# An antibody Fv against competence protein ComFB

The starting design was an antibody Fv modelled against helices and loops of competence protein ComFB. Every structure and binding outcome described here was computed, not measured.

Target sequence: MTKEGLVMQRVHNVMEDAVADLLQQQWRNLPAACHCDGCKADVYALTLNRLKPHYVRMPVGSMYVKAHLMTVQSRATILTALTESVKIISADPHH

Starting design: VH: QVQLQESGPGLVKPSETLSLTCTVSGFSPKSSGVHWVRQAPGKGLEWLGVIIGEKTPEYNTPFTSRLTISVDTSKNQFSLKLSSVTAADTAVYYCARWSRRGPHHWGQGTLVTVSS VL: EIVLTQSPDFQSVTPKEKVTITCRASQSVRNLLHWYQQKPDQSPKLLIKHASTLASGIPSRFSGSGSGTDFTLTINSLEAEDAATYYCQQSASVLRTFGQGTKLEIK

Computed backbone of the complex, before any changes:
């Protein structure tokens, strides 16, 4: 018997959505040395790795696409992490 | 191809200001950081700071009161000034451009001696 | 400030043997830890980036491992040309830092 009968619940880190939304909103205002897609992706990845993840369970076959619990404190925490990540990435850009 | 070259006086008197230039080519100074690192004779590498494009530089904590890093992007030149120098500031000074996914480039270094 | 502490400070090693150098960070740098080699009168040369990725042109006898706070540089079969000082460096903070260095000599 293979493990095909054991279905893993879909687990999602809602910080991916929260950070992506805020990065999209603020990218042109962030003081990056290079605004190319590669540097943007590096900022996104570094920011996620610097923040505590928030995993939730989702129904199989559905997608949770948006974080809904953006408080003023959570937004400020993410913006601080984004700003620091921009400095780190811009100092040693991907190219 | 990326190149960096440090230049400046080899000898500086105590209490005066050490002043160095890093001339670069092969990359845009507006879109990358240039790091400054020094190494006292027989000692380890010491990171001094970075300037990223024309943004506000970031300095290593012990140097915040004495160090100024700047850039003139029209001349492809970075500058370092260190005020109130002592013999402890005798070192080889490097400028460098580092890349997350590409190669790292360092200048050849320039020795600055602080002596009467 | 993220302090990097290397061990040992100095090591004298027989050719063809395995060398291990460690770097410990005062807080997690995840995989943002890099290794440099510096020979006398030369600029530092990047060996390993992101803990374990070999830089272009670096011989495969060099390898890196670790994550978080504990990192290791390994030279599997030491060559005479590997006599140098080795530095770890972190890029997890805006303020970069280097380890104090490990001087490697060949017997």
């Amino acid at each position: 018997m293979t493990k095909e009968g054991l279905v893993m619940q879909r687990v999602h880190n809602v910080m991916e959505d929260a950070v992506a939304d805020l990065l999209q909103q603020q990218w042109r205002n962030l003081p990056a040395a290079c605004h190319c897609d590669g540097c943007k992706a590096d900022v996104y990845a570094l920011t996620l790795n610097r923040l505590k993840p928030h995993y939730v369970r989702m129904p199989v076959g559905s997608m949770y696409v948006k974080a809904h619990l953006m408080t003023v404190q959570s937004r400020a925490t993410i913006l601080t992490a984004l700003t620091e990540s921009v400095k780190i990435i811009s100092a040693d850009p991907h190219h | 191809q990326v190149q960096l070259q440090e230049s400046g006086p080899g000898l500086v008197k105590p209490s005066e200001t050490l002043s160095l230039t890093c001339t670069v080519s092969g990359f845009s100074p507006k879109s990358s950081g240039v790091h400054w690192v020094r190494q006292a004779p027989g000692k380890g590498l010491e990171w001094l700071g970075v300037i990223i494009g024309e943004k506000t530089p970031e300095y290593n904590t012990p140097f915040t009161s004495r160090l100024t890093i700047s850039v003139d992007t029209s001349k492809n030149q970075f500058s370092l000034k260190l005020s109130s120098v002592t013999a402890a500031d005798t070192a080889v000074y490097y400028c460098a451009r580092w890349s997350r996914r590409g190669p790292h480039h360092w200048g050849q270094g320039t020795l600055v001696t602080v002596s009467s | 400030e993220i302090v990097l502490t290397q061990s040992p400070d100095f090591q004298s090693v027989t050719p063809k043997e395995k060398v291990t150098i460690t770097c410990r960070a005062s807080q997690s740098v995840r995989n943002l830890l890099h290794w440099y080699q510096q020979k006398p009168d030369q600029s530092p040369k990047l060996l390993i980036k992101h803990a374990s990725t070999l830089a272009s042109g670096i011989p495969s006898r060099f390898s890196g491992s670790g994550s978080g706070t504990d990192f290791t540089l390994t030279i599997n079969s030491l060559e005479a040309e590997d006599a140098a000082t080795y530095y770890c460096q972190q890029s997890a903070s805006v303020l970069r830092t280097f380890g104090q260095g490990t001087k490697l000599e060949i017997k």

Binder residues carry H: (heavy) or L: (light), and target residues have no prefix. Numbering is sequential along each chain.

CDR-H3 followed the target's terminal loop, Asp92 to His95, and reached Asp42. H:His35 and L:Arg96 converged on Asp92, while in CDR-H2, H:Ile52 rested on the preceding helix and H:Glu58 paired with Lys87. The light chain also met Asn49, Arg50, Lys87 and Ile88.

## Round 1: H:p.Gly102Ser/L:p.Arg30Met

H:Gly102 had grazed His94, and L:Arg30 lay against Asn49. The predicted call was enhanced binding, and this variant became the parent.

L:Met30 added Leu46, and H:Ser102 brushed His94 and His95. H:Arg100 reached His94, although H:Arg101 lost its Asp42 salt bridge and some hydrogen bonding to the terminal loop disappeared. Methionine plausibly suited the nonpolar leucine, but neither edit was tested alone.

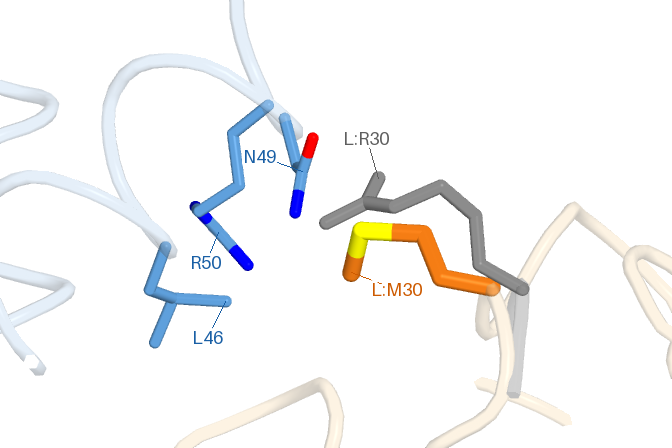
L:p.Arg30Met beside Leu46, Asn49 and Arg50, with the old side chain gray, the new one orange and target residues blue. Dashes in these pictures mark polar contacts in a single prediction; only those that persist from model to model count as bonds in the text.

## Round 2: H:p.Ser99Ile/L:p.Ser91Asp

H:Ser99 had hydrogen-bonded to the Pro93 backbone, and L:Ser91 lightly touched Ile88 and Asp92. The computed verdict was worsened binding, so the parent stayed.

H:Ile99 traded the hydrogen bond for packing against His94, L:Asp91 sat near Asp92, and H:Arg100 lost Asp42. Repulsion between the carboxylates and the lost polar contacts may both have contributed.

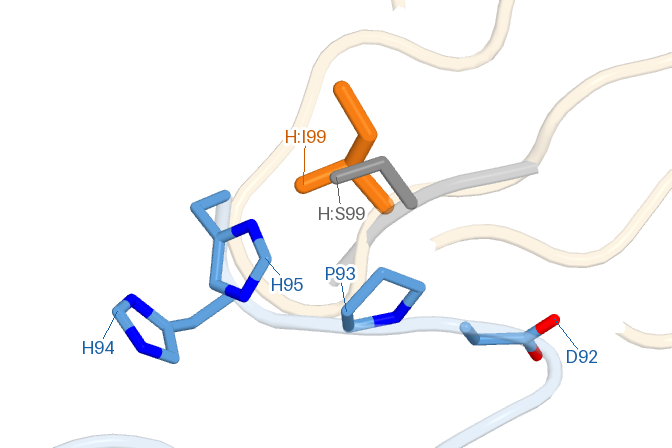
H:p.Ser99Ile beside the loop from Asp92 to His95.

## Round 3: H:p.Glu58Arg/H:p.Arg97Asn

H:Glu58 had formed a salt bridge with Lys87, and H:Arg97 a hydrogen bond to the His95 backbone. The variant was dropped, being predicted to bind far worse.

No reliable pose emerged. Arginine might repel Lys87, and asparagine might fall short of His95.

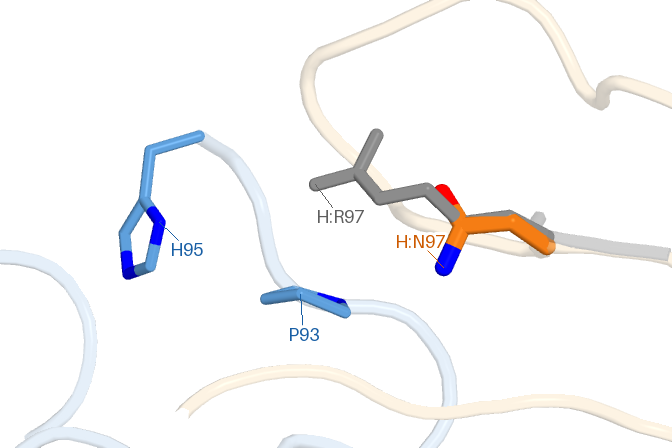
H:p.Arg97Asn near Pro93 and His95, overlaid on the parent's pose.

## Round 4: H:p.Arg100Leu/L:p.Arg96Met

In the parent, H:Arg100 made a salt bridge to Asp42 and lay along Ile89 and the terminal loop. L:Arg96 paired with Asp92 and bonded to the Ile88 backbone. With both replaced, the binder was predicted to underperform the parent by a wide margin.

Its placement was uncertain. Depriving both aspartates of their charged partners was a likely cost.

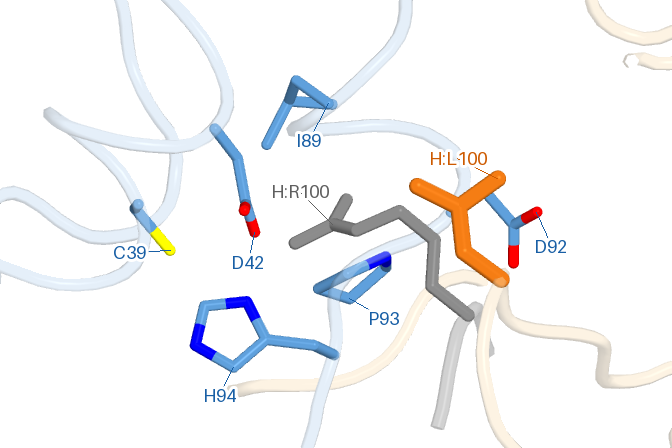
H:p.Arg100Leu among Asp42, Ile89, Asp92 and Pro93.

## Round 5: H:p.Lys55Tyr/H:p.Trp98His

H:Lys55 had rested on Pro31, and H:Trp98 on Asp92. Modelled binding after these edits was far weaker.

The variant found no convincing position. The smaller histidine may have left a gap beside Asp92, but the tyrosine could equally have been responsible.

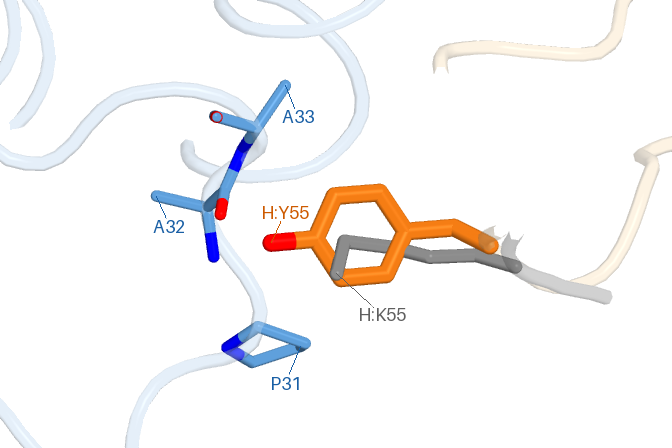
H:p.Lys55Tyr near Pro31, Ala32 and Ala33, overlaid on the parent's pose.

## Round 6: H:p.Ile52Leu/H:p.Ser99Thr

H:Ile52 had covered Lys87, Ser90 and Ala91, while H:Ser99 bonded to the Pro93 backbone. The prediction was reduced binding, leaving the round 1 parent in place.

H:Leu52 lost Lys87, and H:Thr99 touched Pro93 and His95 without the hydrogen bond. Altered branching may have disturbed the fit at either site, despite the similar chemistry.

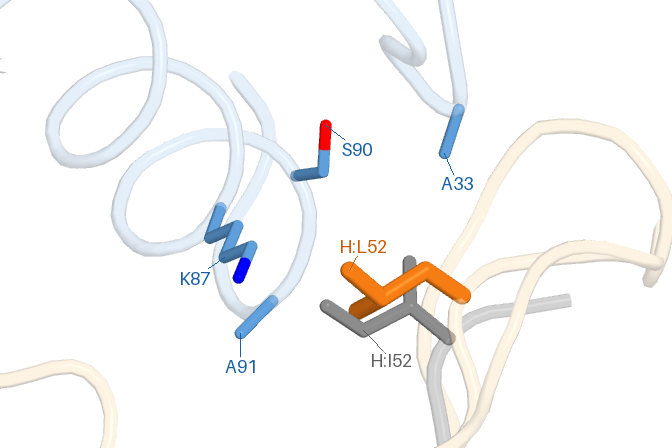
H:p.Ile52Leu beside Ala33, Lys87, Ser90 and Ala91.

## Round 7: H:p.Ser99Arg

This edit replaced only the serine bonded to Pro93. The computed verdict was improved binding, giving a new parent.

H:Arg99 lay against His95, and H:Arg100 gained a backbone hydrogen bond with Asp92. L:Met30 shifted from Leu46 to Arg50, while H:Arg100 and H:Arg101 stopped packing against His94. The long, flexible arginine may have let the two backbones align more closely.

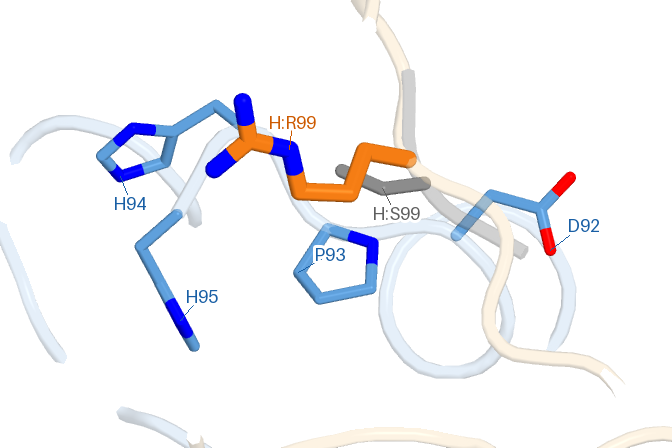
H:p.Ser99Arg beside Asp92, Pro93, His94 and His95.

## Round 8: H:p.Ile52Tyr/H:p.Arg100Asn

H:Ile52 had sat on Lys87, Ser90 and Ala91. H:Arg100 touched Asp42 and Ile89 and made backbone bonds with Asp92 and Pro93. The variant was predicted to bind better and was kept as the parent.

H:Tyr52 retained the helix contacts and added Ala33. H:Asn100 preserved the backbone bonds, hydrogen-bonded to Asp42 and touched His94. Nearby, H:Ser31 met Cys34 and H:Val50 met Ala91. Broader packing and a compact partner for Asp42 may both have helped.

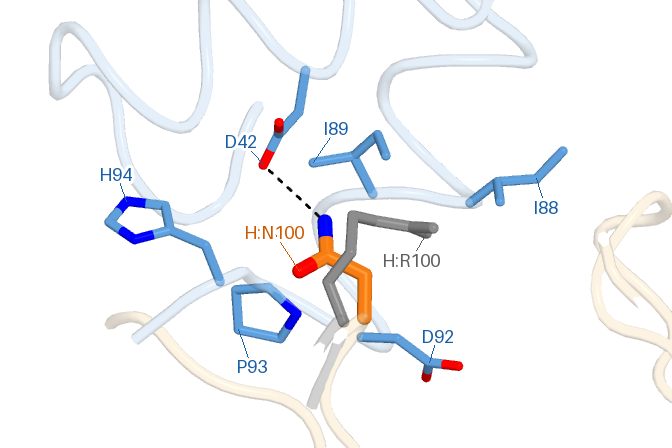
H:p.Arg100Asn among Asp42, Ile89, Asp92, Pro93 and His94.

## Round 9: H:p.Arg99Tyr/H:p.Asn100Tyr

In this parent, H:Arg99 bonded to the His94 backbone, and H:Asn100 engaged Asp42 and the terminal loop. With both tyrosines in place, predicted binding fell far below the parent's.

No dependable pose was obtained. Adjacent bulky rings may have crowded CDR-H3.

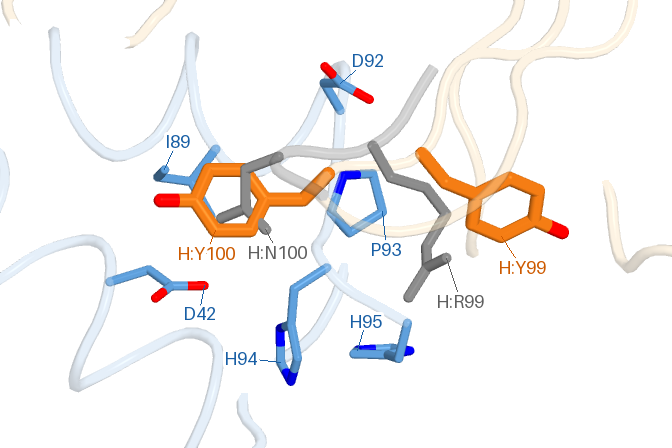
H:p.Arg99Tyr/H:p.Asn100Tyr with Asp42, Ile89 and the loop from Asp92 to His95.

## Round 10: H:p.Asn100Tyr

Only the asparagine that bonded to Asp42 and touched His94 was changed. Computed binding was weaker, and the edit was discarded.

H:Tyr100 kept the backbone bonds but merely packed against Asp42 and Ile89. H:His35 lost its bond to Ala91, although H:Arg101 regained the Asp42 salt bridge. The lost hydrogen bonds probably outweighed that gain.

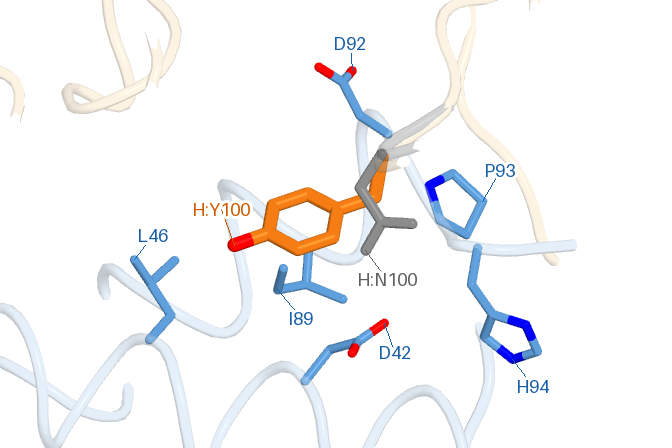
H:p.Asn100Tyr among Asp42, Leu46, Ile89 and His94.

## Round 11: H:p.Arg99Tyr

Here only the arginine bonded to the His94 backbone was replaced. The predicted call was reduced binding.

H:Tyr99 leaned on His95 without that bond, suggesting that a rigid ring could not reproduce arginine's reach. Each tyrosine was thus unfavorable alone, though less so than the pair.

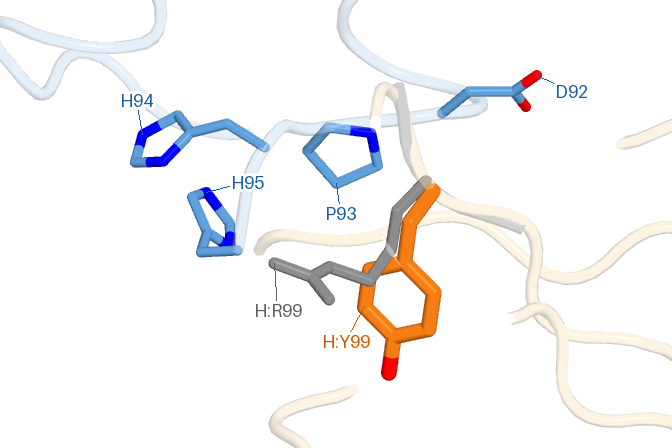
H:p.Arg99Tyr beside the loop from Asp92 to His95.

## Round 12: H:p.Arg101His

H:Arg101 had rested against His94. The modelled verdict was roughly steady binding, and the parent was retained.

H:His101 made no persistent target contact, and H:Asn100 also lost its packing against His94. Those contacts apparently contributed little.

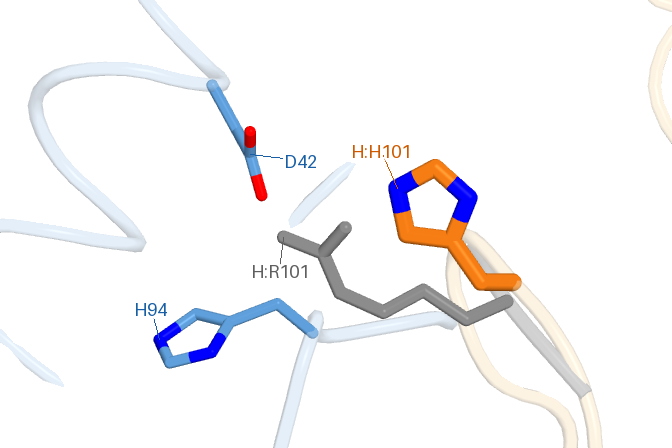
H:p.Arg101His near Asp42 and His94.

## Round 13: H:p.Tyr52Trp

H:Tyr52 had spanned Ala33, Lys87, Ser90 and Ala91. The variant was expected to bind worse and was dropped.

H:Trp52 kept those contacts and bonded to the Pro31 backbone, while H:Arg101 paired with Asp42. However, H:Ser31 lost Cys34 and H:Arg99 lost its His94 bond. The larger ring may have shifted neighboring loops, though these mixed changes did not clearly explain the result.

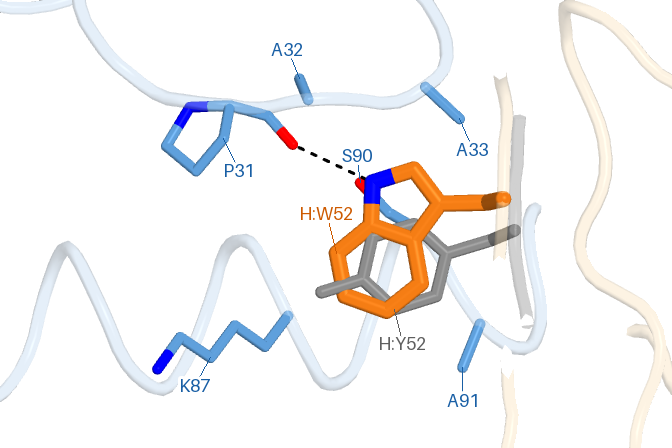
H:p.Tyr52Trp among Pro31, Ala33, Lys87, Ser90 and Ala91.

## Round 14: H:p.Lys30Ile/L:p.Ser93Ile

H:Lys30 had only skimmed Ala33, as L:Ser93 had Ile88. With both isoleucines in place, the binder was computed to trail the parent badly.

It could not be placed with confidence, and the faint original contacts did not explain so large a decline.

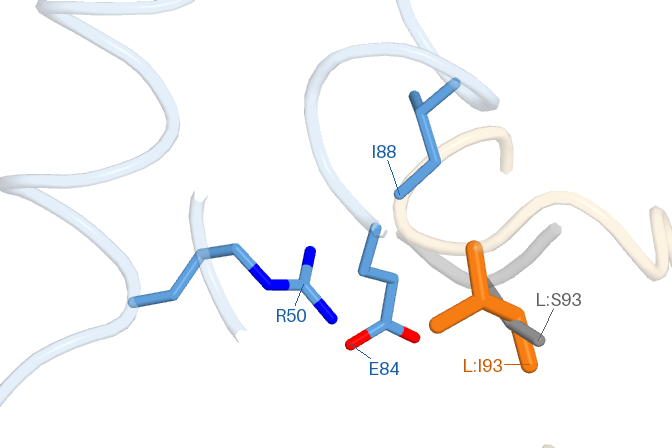
L:p.Ser93Ile near Arg50, Glu84 and Ile88, overlaid on the parent's pose.

## Round 15: H:p.His35Leu/H:p.Glu58Phe

H:His35 had hydrogen-bonded to Asp92 and the Ala91 backbone, and H:Glu58 paired with Lys87. Predicted binding afterward was far weaker.

The pose was unresolved. Neither nonpolar replacement could supply those interactions, which probably mattered.

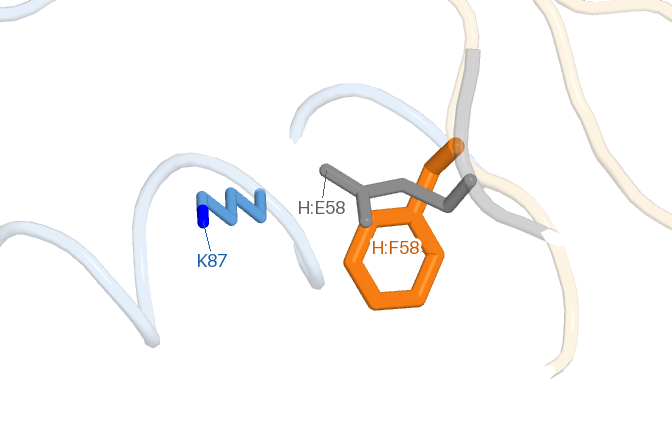
H:p.Glu58Phe near Lys87, overlaid on the parent's pose.

## Round 16: H:p.Tyr52Asn/L:p.Ser91Ile

H:Tyr52 had linked Ala33 with the Lys87 helix, while L:Ser91 just reached Ile88 and Asp92. The prediction was greatly reduced binding.

No trustworthy complex resulted. Lost aromatic packing or crowding beside Asp92 could have been the cause.

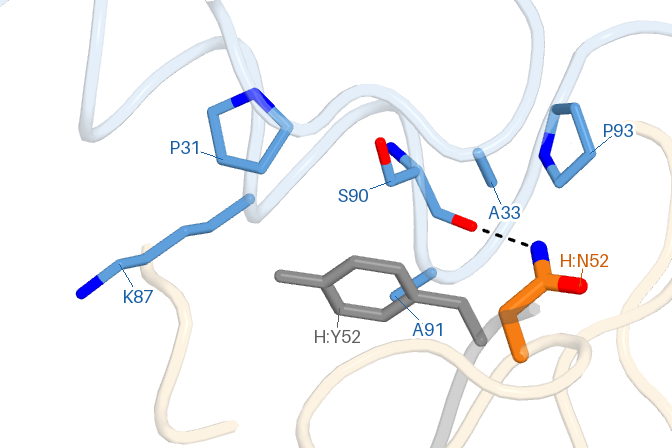
H:p.Tyr52Asn among Ala33, Lys87, Ser90 and Ala91.

## The resulting design

The round 8 parent was the best overall, carrying H:p.Ile52Tyr/H:p.Ser99Arg/H:p.Arg100Asn/H:p.Gly102Ser/L:p.Arg30Met. It was predicted to bind far better than the start, with moderate confidence in its interface.

Final design: VH: QVQLQESGPGLVKPSETLSLTCTVSGFSPKSSGVHWVRQAPGKGLEWLGVIYGEKTPEYNTPFTSRLTISVDTSKNQFSLKLSSVTAADTAVYYCARWRNRSPHHWGQGTLVTVSS VL: EIVLTQSPDFQSVTPKEKVTITCRASQSVMNLLHWYQQKPDQSPKLLIKHASTLASGIPSRFSGSGSGTDFTLTINSLEAEDAATYYCQQSASVLRTFGQGTKLEIK

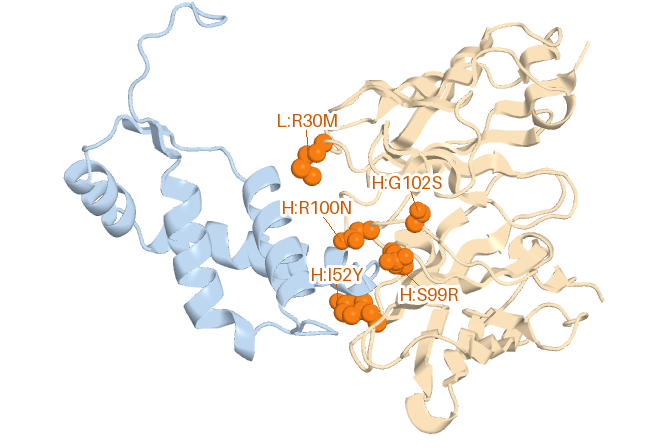
The final complex, with the target pale blue, the binder pale orange and side chains that differ from the start as orange spheres.

## What ComFB asked of a binder

The predictions favored a polar core around Asp92, with H:His35 hydrogen-bonding, L:Arg96 supplying positive charge and H:Trp98 packing alongside. They also favored keeping acidic H:Glu58 opposite Lys87 and H:Arg97 at His95. These residues were changed only in paired edits, so their individual importance remained an inference.

Single edits gave firmer evidence. Along the terminal loop, flexible H:Arg99 was preferred to serine or tyrosine, and compact, polar H:Asn100 to tyrosine. Between Ala33 and the Lys87 helix, H:Tyr52 was preferred to the larger tryptophan. H:Arg101 tolerated histidine, whereas L:Met30 and H:Ser102 were supported only jointly.

The predictions argued against nonpolar replacements for salt-bridge partners, like charges facing Asp92 or Lys87, and bulky rings in place of H:Arg99 or H:Asn100.